User: How can an antibody grip a surface where oily side chains sit among charged ones? The target is a DUF4440 domain-containing protein from Planctomycetia.

Target sequence: MVMGTDEEQIRGVVETWLSATARGDAETILGLMTDDVVFLLPGRAPMGREEFASIARQPPGSVLPKFESVSEVQEVQVCGDMAYLWSRLAVAITPAGTERAIERSGHTLSIFRRVNGTWLLSRDANLLMKLPT

Starting antibody Fv: VH: EVQLVESGGSVVQPGRALRLSCAASGITVNDYFMYWVRQAPGKGLEWLGYIFRSSTLTYYADSVKGRFTISRDNSKNTLYLQMNSLRIEDTAVYYCAKMEPLPYYFISVYDVWGQGTTVTVSS VL: QSVLTQPRSVSGSPGQSVTISCTGTSSDVGGFGEVSWYQQHPGKAPKFMIYDDDSRASGVPDRFSGSKSGNTASLIISGLQAEDEADYYCSSLENNRKLVFGGGTQLTVL

A model of the two together, with the target as the first chain:
């Protein structure tokens, strides 16, 4: 299947996001979203850019948590300057100084906007849930 | 070692103001989510509010919203709780605490608490 | 208003197991809220014990464990020791970013 340049760019944002998360590179992640981004998580109030940035930025010199992920994009649809992407995602986050990972798995739905020629995350719905033990 | 030391607790009359301090060592306060909790004599724990790291973004419990303000002074590595219009029911031990969430999830994986400072509001 | 309900007191003998319950709603304990547990000895600040329902904080002995089923979270203490005599609090986030504590449970070791 031949993918268009827009679809390739959007898939690339997801890849960059997950790679930057694993490196603890919050500034790269923040550069992938619009100023008016909204994150939606179950049971939480909508989260904006400032709140997300505060959570994503790690203290200087801290030992980063280990972040592992498996992402499978299911669909990308582009319509003009808007697009959506949804994927199956599993993450495992091991806090520094521990051996037990916190695991979440499920689906995400992301809305993208093209802003000045660049595809940016505008809305994100994180439907990941705790794995049964 | 991370230590949090609260101070400024005293006996005050209703309607007065009081500022509590939480001096930190072993961490930079601005790098962490910080919060205040109180415990009235013989009662349980009541969360009062928190302040986001590297930000002035705050959230407060309804019981104190509009009367209490959380802030920090980075030059002194100190967290503050400004308490205005104090009431008798504000009598409690006040604790500050450090919270460290995981990336992307607001889940605390490590909390450190101070020893507390006592505020008594009586006429 | 969100209320996390704990029994006022529980007791057990040294070497036995006890369970402390924390009951909320589908919007805090039962849904997507993650439950934490704190231990408080008399005159001391609370100590962080369990996070994310069932994960032990650093330095917490294996005899402390957590679980969650439906709208009820549980702190399980096995192999009770005299020093476990304390007050125990659960906590969770309410639907909109507010941190809520349970009323506390006094554990007596007989």
């Amino acid at each position: 299947m031949v993918m268009g340049t827009d679809e390739e760019q959007i898939r690339g944002v997801v890849e960059t996001w997950l790679s930057a998360t694993a490196r603890g590179d919050a500034e790269t992640i923040l550069g992938l979203m619009t100023d008016d981004v909204v994150f939606l998580l179950p049971g939480r109030a909508p989260m904006g850019r400032e709140e997300f940035a505060s959570i994503a930025r790690q203290p200087p010199g801290s030992v980063l948590p280990k972040f592992e992920s498996v992402s499978e994009v299911q669909e990308v649809q582009v319509c003009g300057d808007m697009a959506y992407l949804w994927s199956r995602l599993a993450v495992a986050i091991t806090p520094a100084g521990t051996e037990r990972a916190i695991e979440r798995s499920g689906h995400t739905l992301s809305i993208f906007r093209r802003v000045n020629g660049t595809w940016l995350l505008s809305r994100d719905a994180n439907l990941l849930m705790k794995l049964p033990t | 070692e991370v230590q949090l030391v609260e101070s400024g607790g005293s006996v005050v009359q209703p309607g007065r103001a009081l500022r509590l301090s939480c001096a930190a060592s072993g961490i930079t306060v601005n790098d962490y989510f910080m919060y205040w909790v109180r415990q009235a004599p013989g009662k349980g724990l009541e969360w009062l509010g928190y302040i986001f790291r590297s930000s002035t973004l705050t959230y407060y419990a309804d019981s104190v919203k509009g009367r209490f303000t959380i802030s920090r002074d980075n030059s002194k590595n100190t967290l503050y709780l400004q308490m205005n219009s104090l009431r008798i029911e504000d009598t409690a031990v006040y604790y500050c605490a450090k919270m460290e969430p995981l990336p992307y999830y607001f889940i605390s994986v490590y909390d450190v608490w101070g020893q507390g400072t006592t505020v008594t509001v009586s006429s | 208003q969100s209320v996390l309900t704990q029994p006022r007191s529980v007791s057990g003998s040294p070497g036995q197991s006890v369970t402390i319950s924390c009951t909320g709603t589908s919007s805090d304990v039962g849904g997507f809220g993650e439950v934490s547990w704190y231990q408080q000895h008399p005159g001391k600040a609370p100590k962080f014990m369990i996070y994310d329902d069932d994960s032990r904080a650093s330095g917490v002995p294996d005899r402390f464990s957590g679980s969650k089923s439906g709208n009820t979270a549980s702190l399980i203490i096995s192999g009770l020791q005299a020093e476990d005599e304390a007050d125990y609090y659960c906590s969770s986030l309410e639907n909109n970013r507010k941190l809520v504590f349970g009323g506390g449970t006094q554990l007596t070791v007989l």

Reply: It must cover the nonpolar patches without leaving nearby charges short of water or partners. All structures and binding effects here come from computation, not measurement. Numbering runs sequentially along each chain, and heavy and light always denote the antibody.

User: Round one swaps light Asp53 to Ser. What happens?

Reply: Predicted affinity is higher, and this becomes the parent, the design that further swaps build on. Aspartate forms a salt bridge with target Lys130, which serine only grazes. Light Asp52 and Asp54 also pair with that lysine, so a third acid may be redundant, though the contacts don't clearly explain a gain.

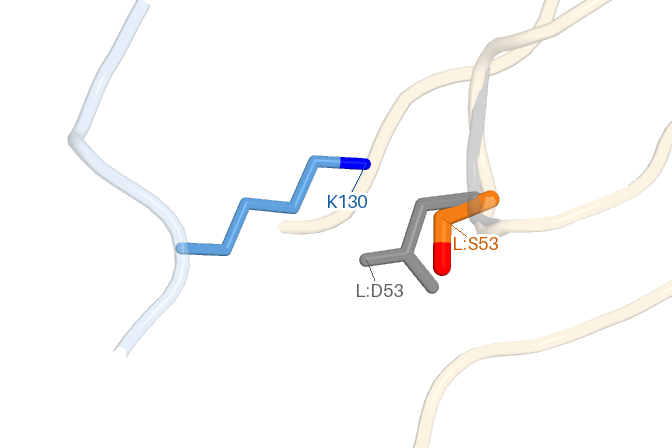
Light Asp53 to Ser near target Lys130, with the old side chain gray, the new one orange and target residues blue. Throughout, dashed lines are the polar contacts of just the one model drawn; the text goes by what most predictions agree on, which may be fewer bonds.

User: What about heavy Phe52 to Leu, light Tyr51 to His and light Arg97 to Pro together?

Reply: The combination ranks worse, so the parent stays. The leucine still meets target Glu51 and Ser54, and the histidine still meets target Ile102. Proline, however, loses arginine's salt bridge to target Glu51, hydrogen bond to the Pro46 backbone and contact with Ala45. That is a plausible cause, but it isn't isolated.

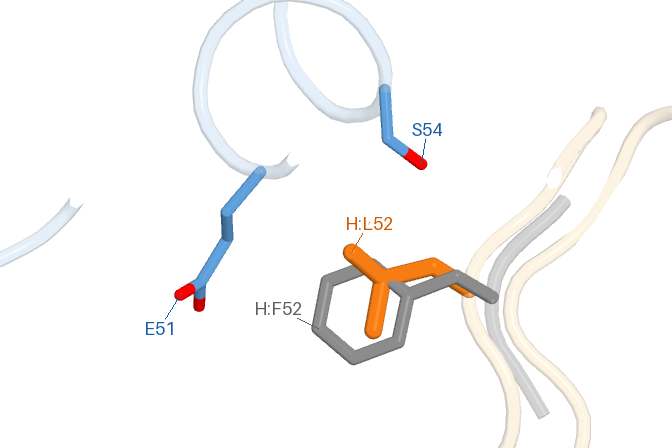
Heavy Phe52 to Leu beside target Glu51 and Ser54.

User: And heavy Arg53 to Ala?

Reply: The ranking hardly moves, and the parent stands. In CDR-H2, arginine's side chain hydrogen-bonds to the target backbone at Ser54, Ile55 and Arg57. Alanine keeps only a main-chain bond to target Ser54. The lost bonds may do little more than replace bonds to water.

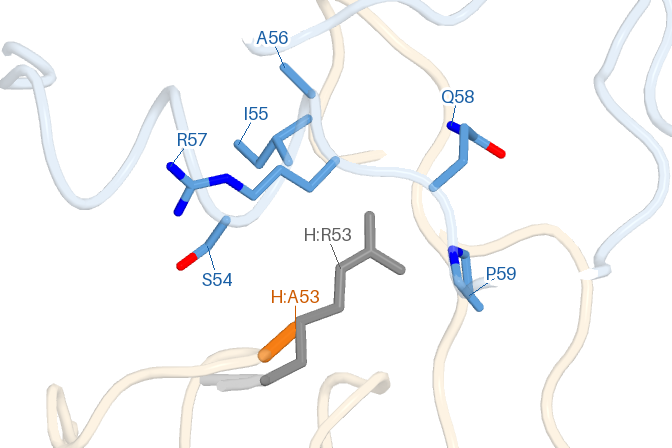
Heavy Arg53 to Ala beside target Ser54 through Pro59.

User: How does heavy Pro101 to Arg fare?

Reply: Predicted affinity is much lower, and the swap is dropped. This CDR-H3 proline has no steady target contact. Arginine reaches target Ile55, but heavy Leu102 loses target Ile102 and heavy Tyr105 loses target Arg104. Proline's rigid ring may hold the loop in shape.

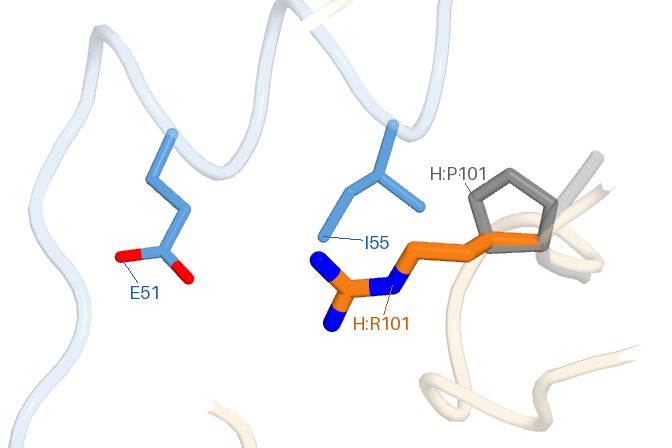
Heavy Pro101 to Arg with target Glu51 and Ile55.

User: Suppose we combine heavy Ser54 to Tyr, heavy Leu102 to Tyr and light Ser55 to Phe.

Reply: This comes out ahead in the prediction and becomes the parent. Heavy Tyr54 rests against target Arg57, where serine had no steady contact. Heavy Tyr102 keeps leucine's contacts with target Pro65 and Ile93 but loses Ile102. Light Phe55 covers target Arg100, Ala101 and Ile102, whereas serine only brushed Arg100. Rings suit both nonpolar residues and arginine's flat end, though no single swap can take the credit.

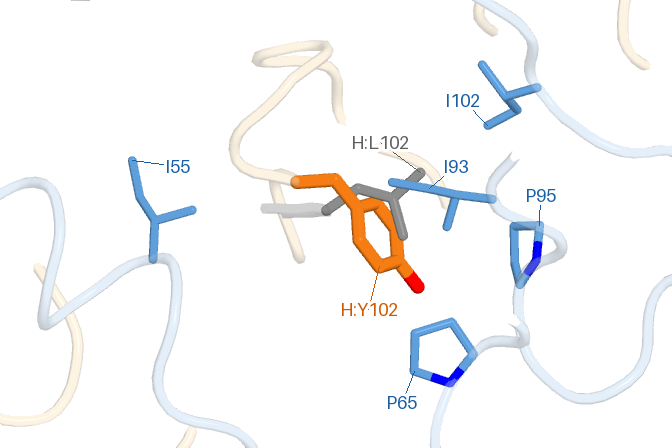
Heavy Leu102 to Tyr among target Ile55, Pro65, Ile93, Pro95 and Ile102.

User: What follows from heavy Phe52 to His, heavy Pro101 to Arg and heavy Asp111 to Ser?

Reply: The trio ranks far worse and is discarded. Histidine keeps the contacts with target Glu51 and Ser54 and adds a hydrogen bond to the latter. Heavy position 111 has no steady contact either way. Arginine again presses on target Ile55 and, given its earlier result, is the main suspect.

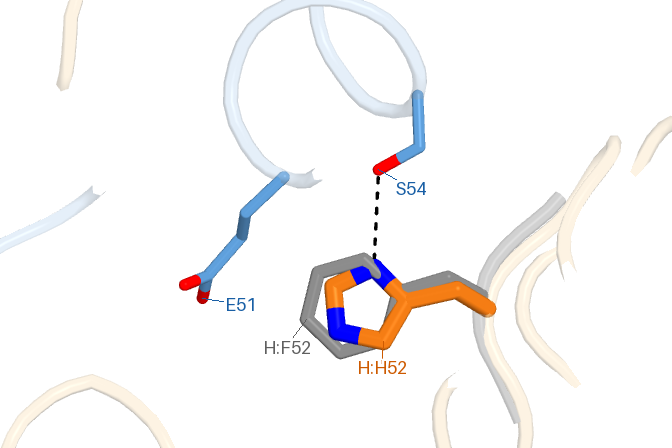
Heavy Phe52 to His beside target Glu51 and Ser54.

User: Take heavy Arg53 to Ala, heavy Tyr105 to Thr and heavy Ile107 to Val.

Reply: Predicted affinity is about level, so the parent remains. Alanine again sheds arginine's side-chain bonds. Threonine keeps tyrosine's contacts with target Ile102 and Arg104 and adds Ile93, while valine settles against target Ile102, which isoleucine only skimmed. This strand surface seems to accept smaller side chains.

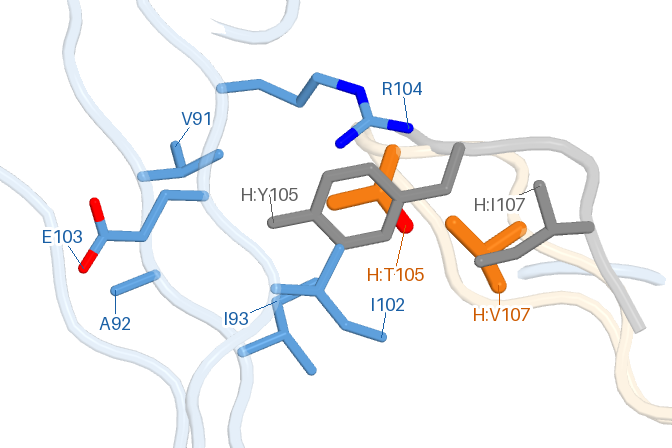
Heavy Tyr105 to Thr and Ile107 to Val over target Val91 through Ile93 and Ile102 through Arg104.

User: What does heavy Thr56 to Asp do?

Reply: It ties with the parent in the prediction and isn't kept. Both side chains only graze target Glu50, so the added negative charge probably stays in water.

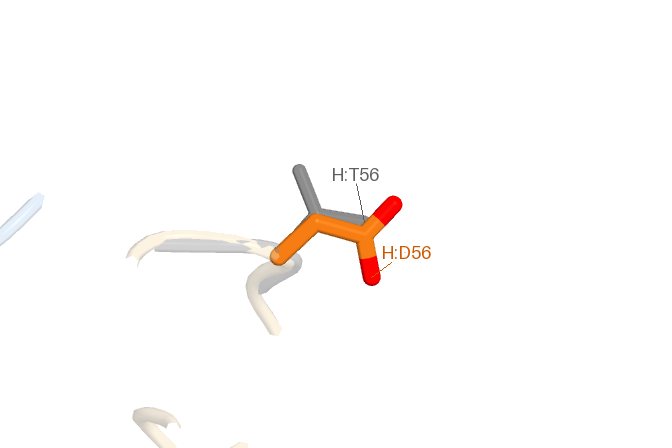
Heavy Thr56 to Asp, with no target residue close enough to draw.

User: And heavy Pro101 to Arg alone, on the current parent?

Reply: It comes out behind in the prediction, and proline stays. Arginine leans on target Ile55, which proline just brushes, while light Glu34 loses its salt bridge to target Lys130. Extra contact apparently cannot repay a looser loop or a charge beside a nonpolar residue.

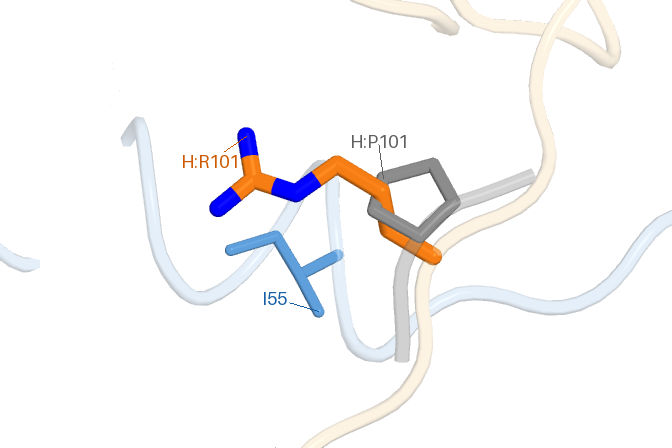
Heavy Pro101 to Arg next to target Ile55.

User: How about heavy Arg53 to Ala, heavy Tyr105 to Phe and light Phe55 to Asn?

Reply: Predicted affinity is lower, leaving the parent in place. Alanine loses its usual bonds, and heavy Phe105 adds target Val91 and Ile93 to tyrosine's contacts. Light Asn55 keeps target Arg100 but gives up Ala101 and Ile102. Since both heavy positions have tolerated change, losing the light-chain ring is the likeliest cause, though that is an inference.

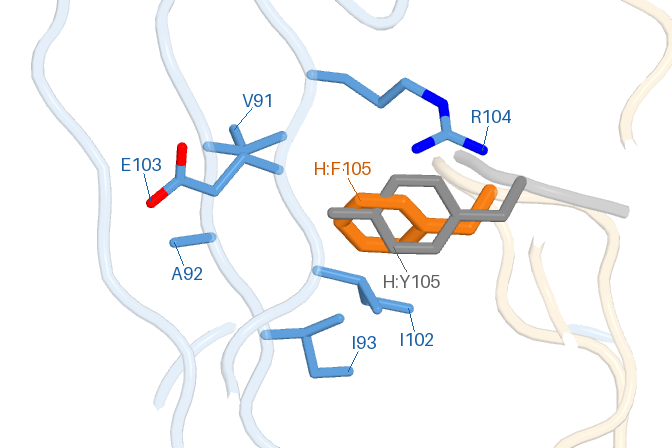
Heavy Tyr105 to Phe over target Val91 through Ile93 and Ile102 through Arg104.

User: What about heavy Pro103 to Leu?

Reply: It ranks about the same and is set aside. Proline has only a glancing contact with target Ile55, while leucine lies against target Ile93 and Ile102. The new nonpolar contact brings no clear predicted gain.

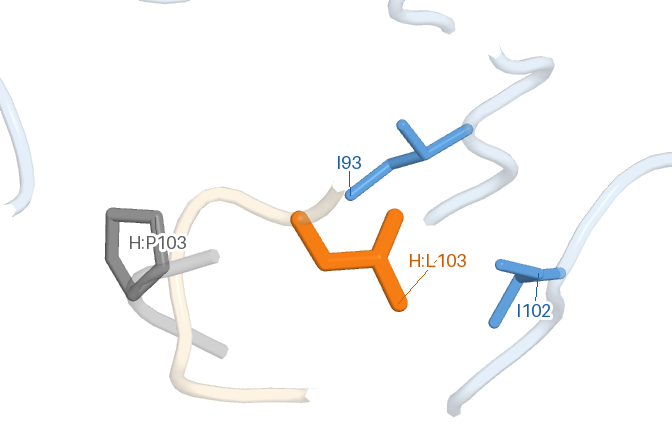
Heavy Pro103 to Leu with target Ile93 and Ile102, the old binder overlaid on the new pose.

User: And heavy Tyr105 to Thr by itself?

Reply: Predicted affinity is essentially unchanged, and the parent keeps tyrosine. Both residues contact target Ile102 and Arg104, so the ring appears dispensable here.

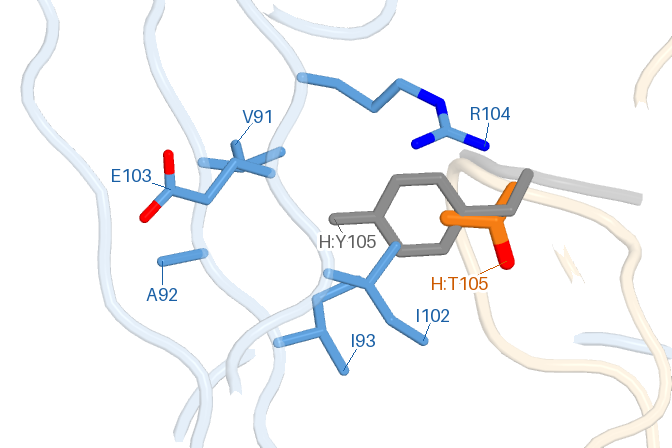
Heavy Tyr105 to Thr over target Val91 through Ile93 and Ile102 through Arg104.

User: What comes of heavy Tyr102 to Arg?

Reply: That ranks worse and isn't adopted. Tyrosine sits on target Pro65 and Ile93, whereas arginine finds no steady contact. Leucine also reached this patch, which suggests it wants nonpolar bulk.

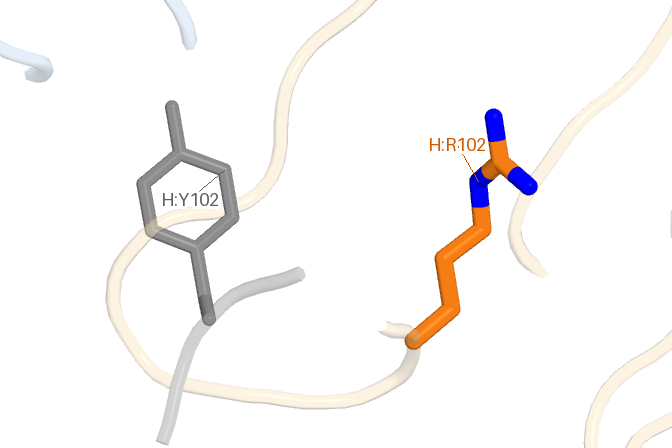
Heavy Tyr102 to Arg, the old binder overlaid on the new pose, with no target residue close enough to draw.

User: Consider heavy Tyr59 to Arg, heavy Phe106 to Gln and light Tyr51 to Ser.

Reply: The set falls far behind in the prediction, and the parent holds. Heavy Arg59 turns a hydrogen bond with target Glu51 into a salt bridge, and light Ser51 loses faint contacts with target Pro95 and Ile102. Heavy Phe106 nestles among target Leu41, Arg44, Met47 and Ile55, but glutamine instead hydrogen-bonds to Arg104 and Leu128. The pose shifts, and light Asp52 loses its salt bridge to target Arg104. Vacating that largely oily pocket may be the trigger, but the swaps aren't separated.

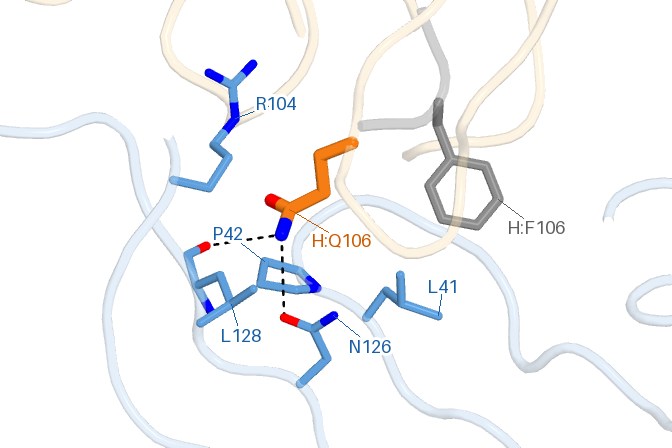
Heavy Phe106 to Gln with target Leu41, Pro42, Arg104, Asn126 and Leu128, the old binder overlaid on the new pose.

User: What if light Ser53 goes back to Asp?

Reply: The two rank about equally, so serine stays. Aspartate regains its salt bridge to target Lys130, while light Glu34 and Asp54 lose theirs. The acids seem to trade one partner, and serine's earlier advantage doesn't show in this background.

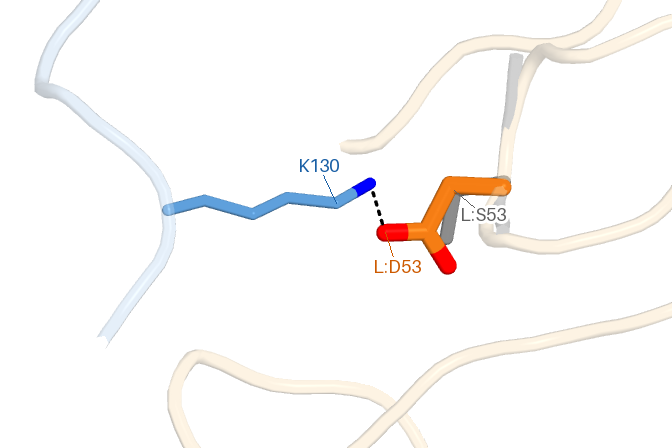
Light Ser53 to Asp near target Lys130.

User: Which design is best overall?

Reply: The round-five parent, with heavy Tyr54 and Tyr102 and light Ser53 and Phe55. It ranks better than the start, and its interface is predicted with confidence.

Final sequence: VH: EVQLVESGGSVVQPGRALRLSCAASGITVNDYFMYWVRQAPGKGLEWLGYIFRYSTLTYYADSVKGRFTISRDNSKNTLYLQMNSLRIEDTAVYYCAKMEPYPYYFISVYDVWGQGTTVTVSS VL: QSVLTQPRSVSGSPGQSVTISCTGTSSDVGGFGEVSWYQQHPGKAPKFMIYDSDFRASGVPDRFSGSKSGNTASLIISGLQAEDEADYYCSSLENNRKLVFGGGTQLTVL

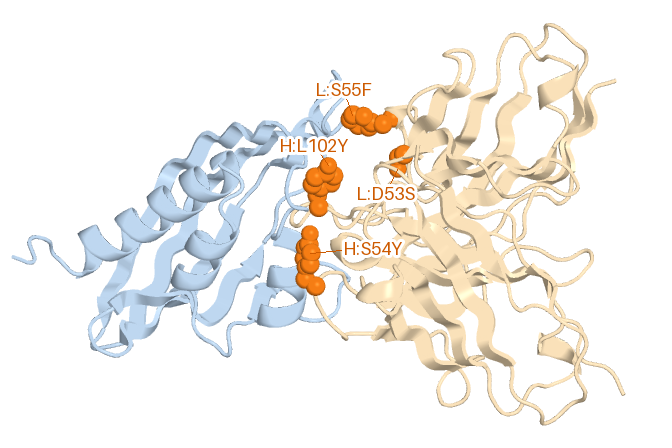
The whole final complex, with the target pale blue, the binder pale orange and side chains that differ from the start as orange spheres.

User: So what does this target want from a binder?

Reply: The predictions favor nonpolar bulk at heavy 102, over target Pro65 and Ile93, and proline at heavy 101. With evidence only from combined swaps, they also favor phenylalanine at heavy 106 in the pocket by target Met47 and Ile55, a ring at light 55 over target Arg100 through Ile102, and possibly heavy Tyr54 against target Arg57.

Among charges, the modelled interface pairs light Arg97 with target Glu51, and light Asp52 and Asp54 with target Arg104 and Arg100 respectively, both sharing Lys130. Another acid at light 53 brings no predicted benefit, and heavy 53, 56, 103 and 105 tolerate the swaps tried. The predictions argue against arginine at heavy 101 or 102 and, more tentatively, against replacing heavy Phe106 or light Phe55 with polar side chains.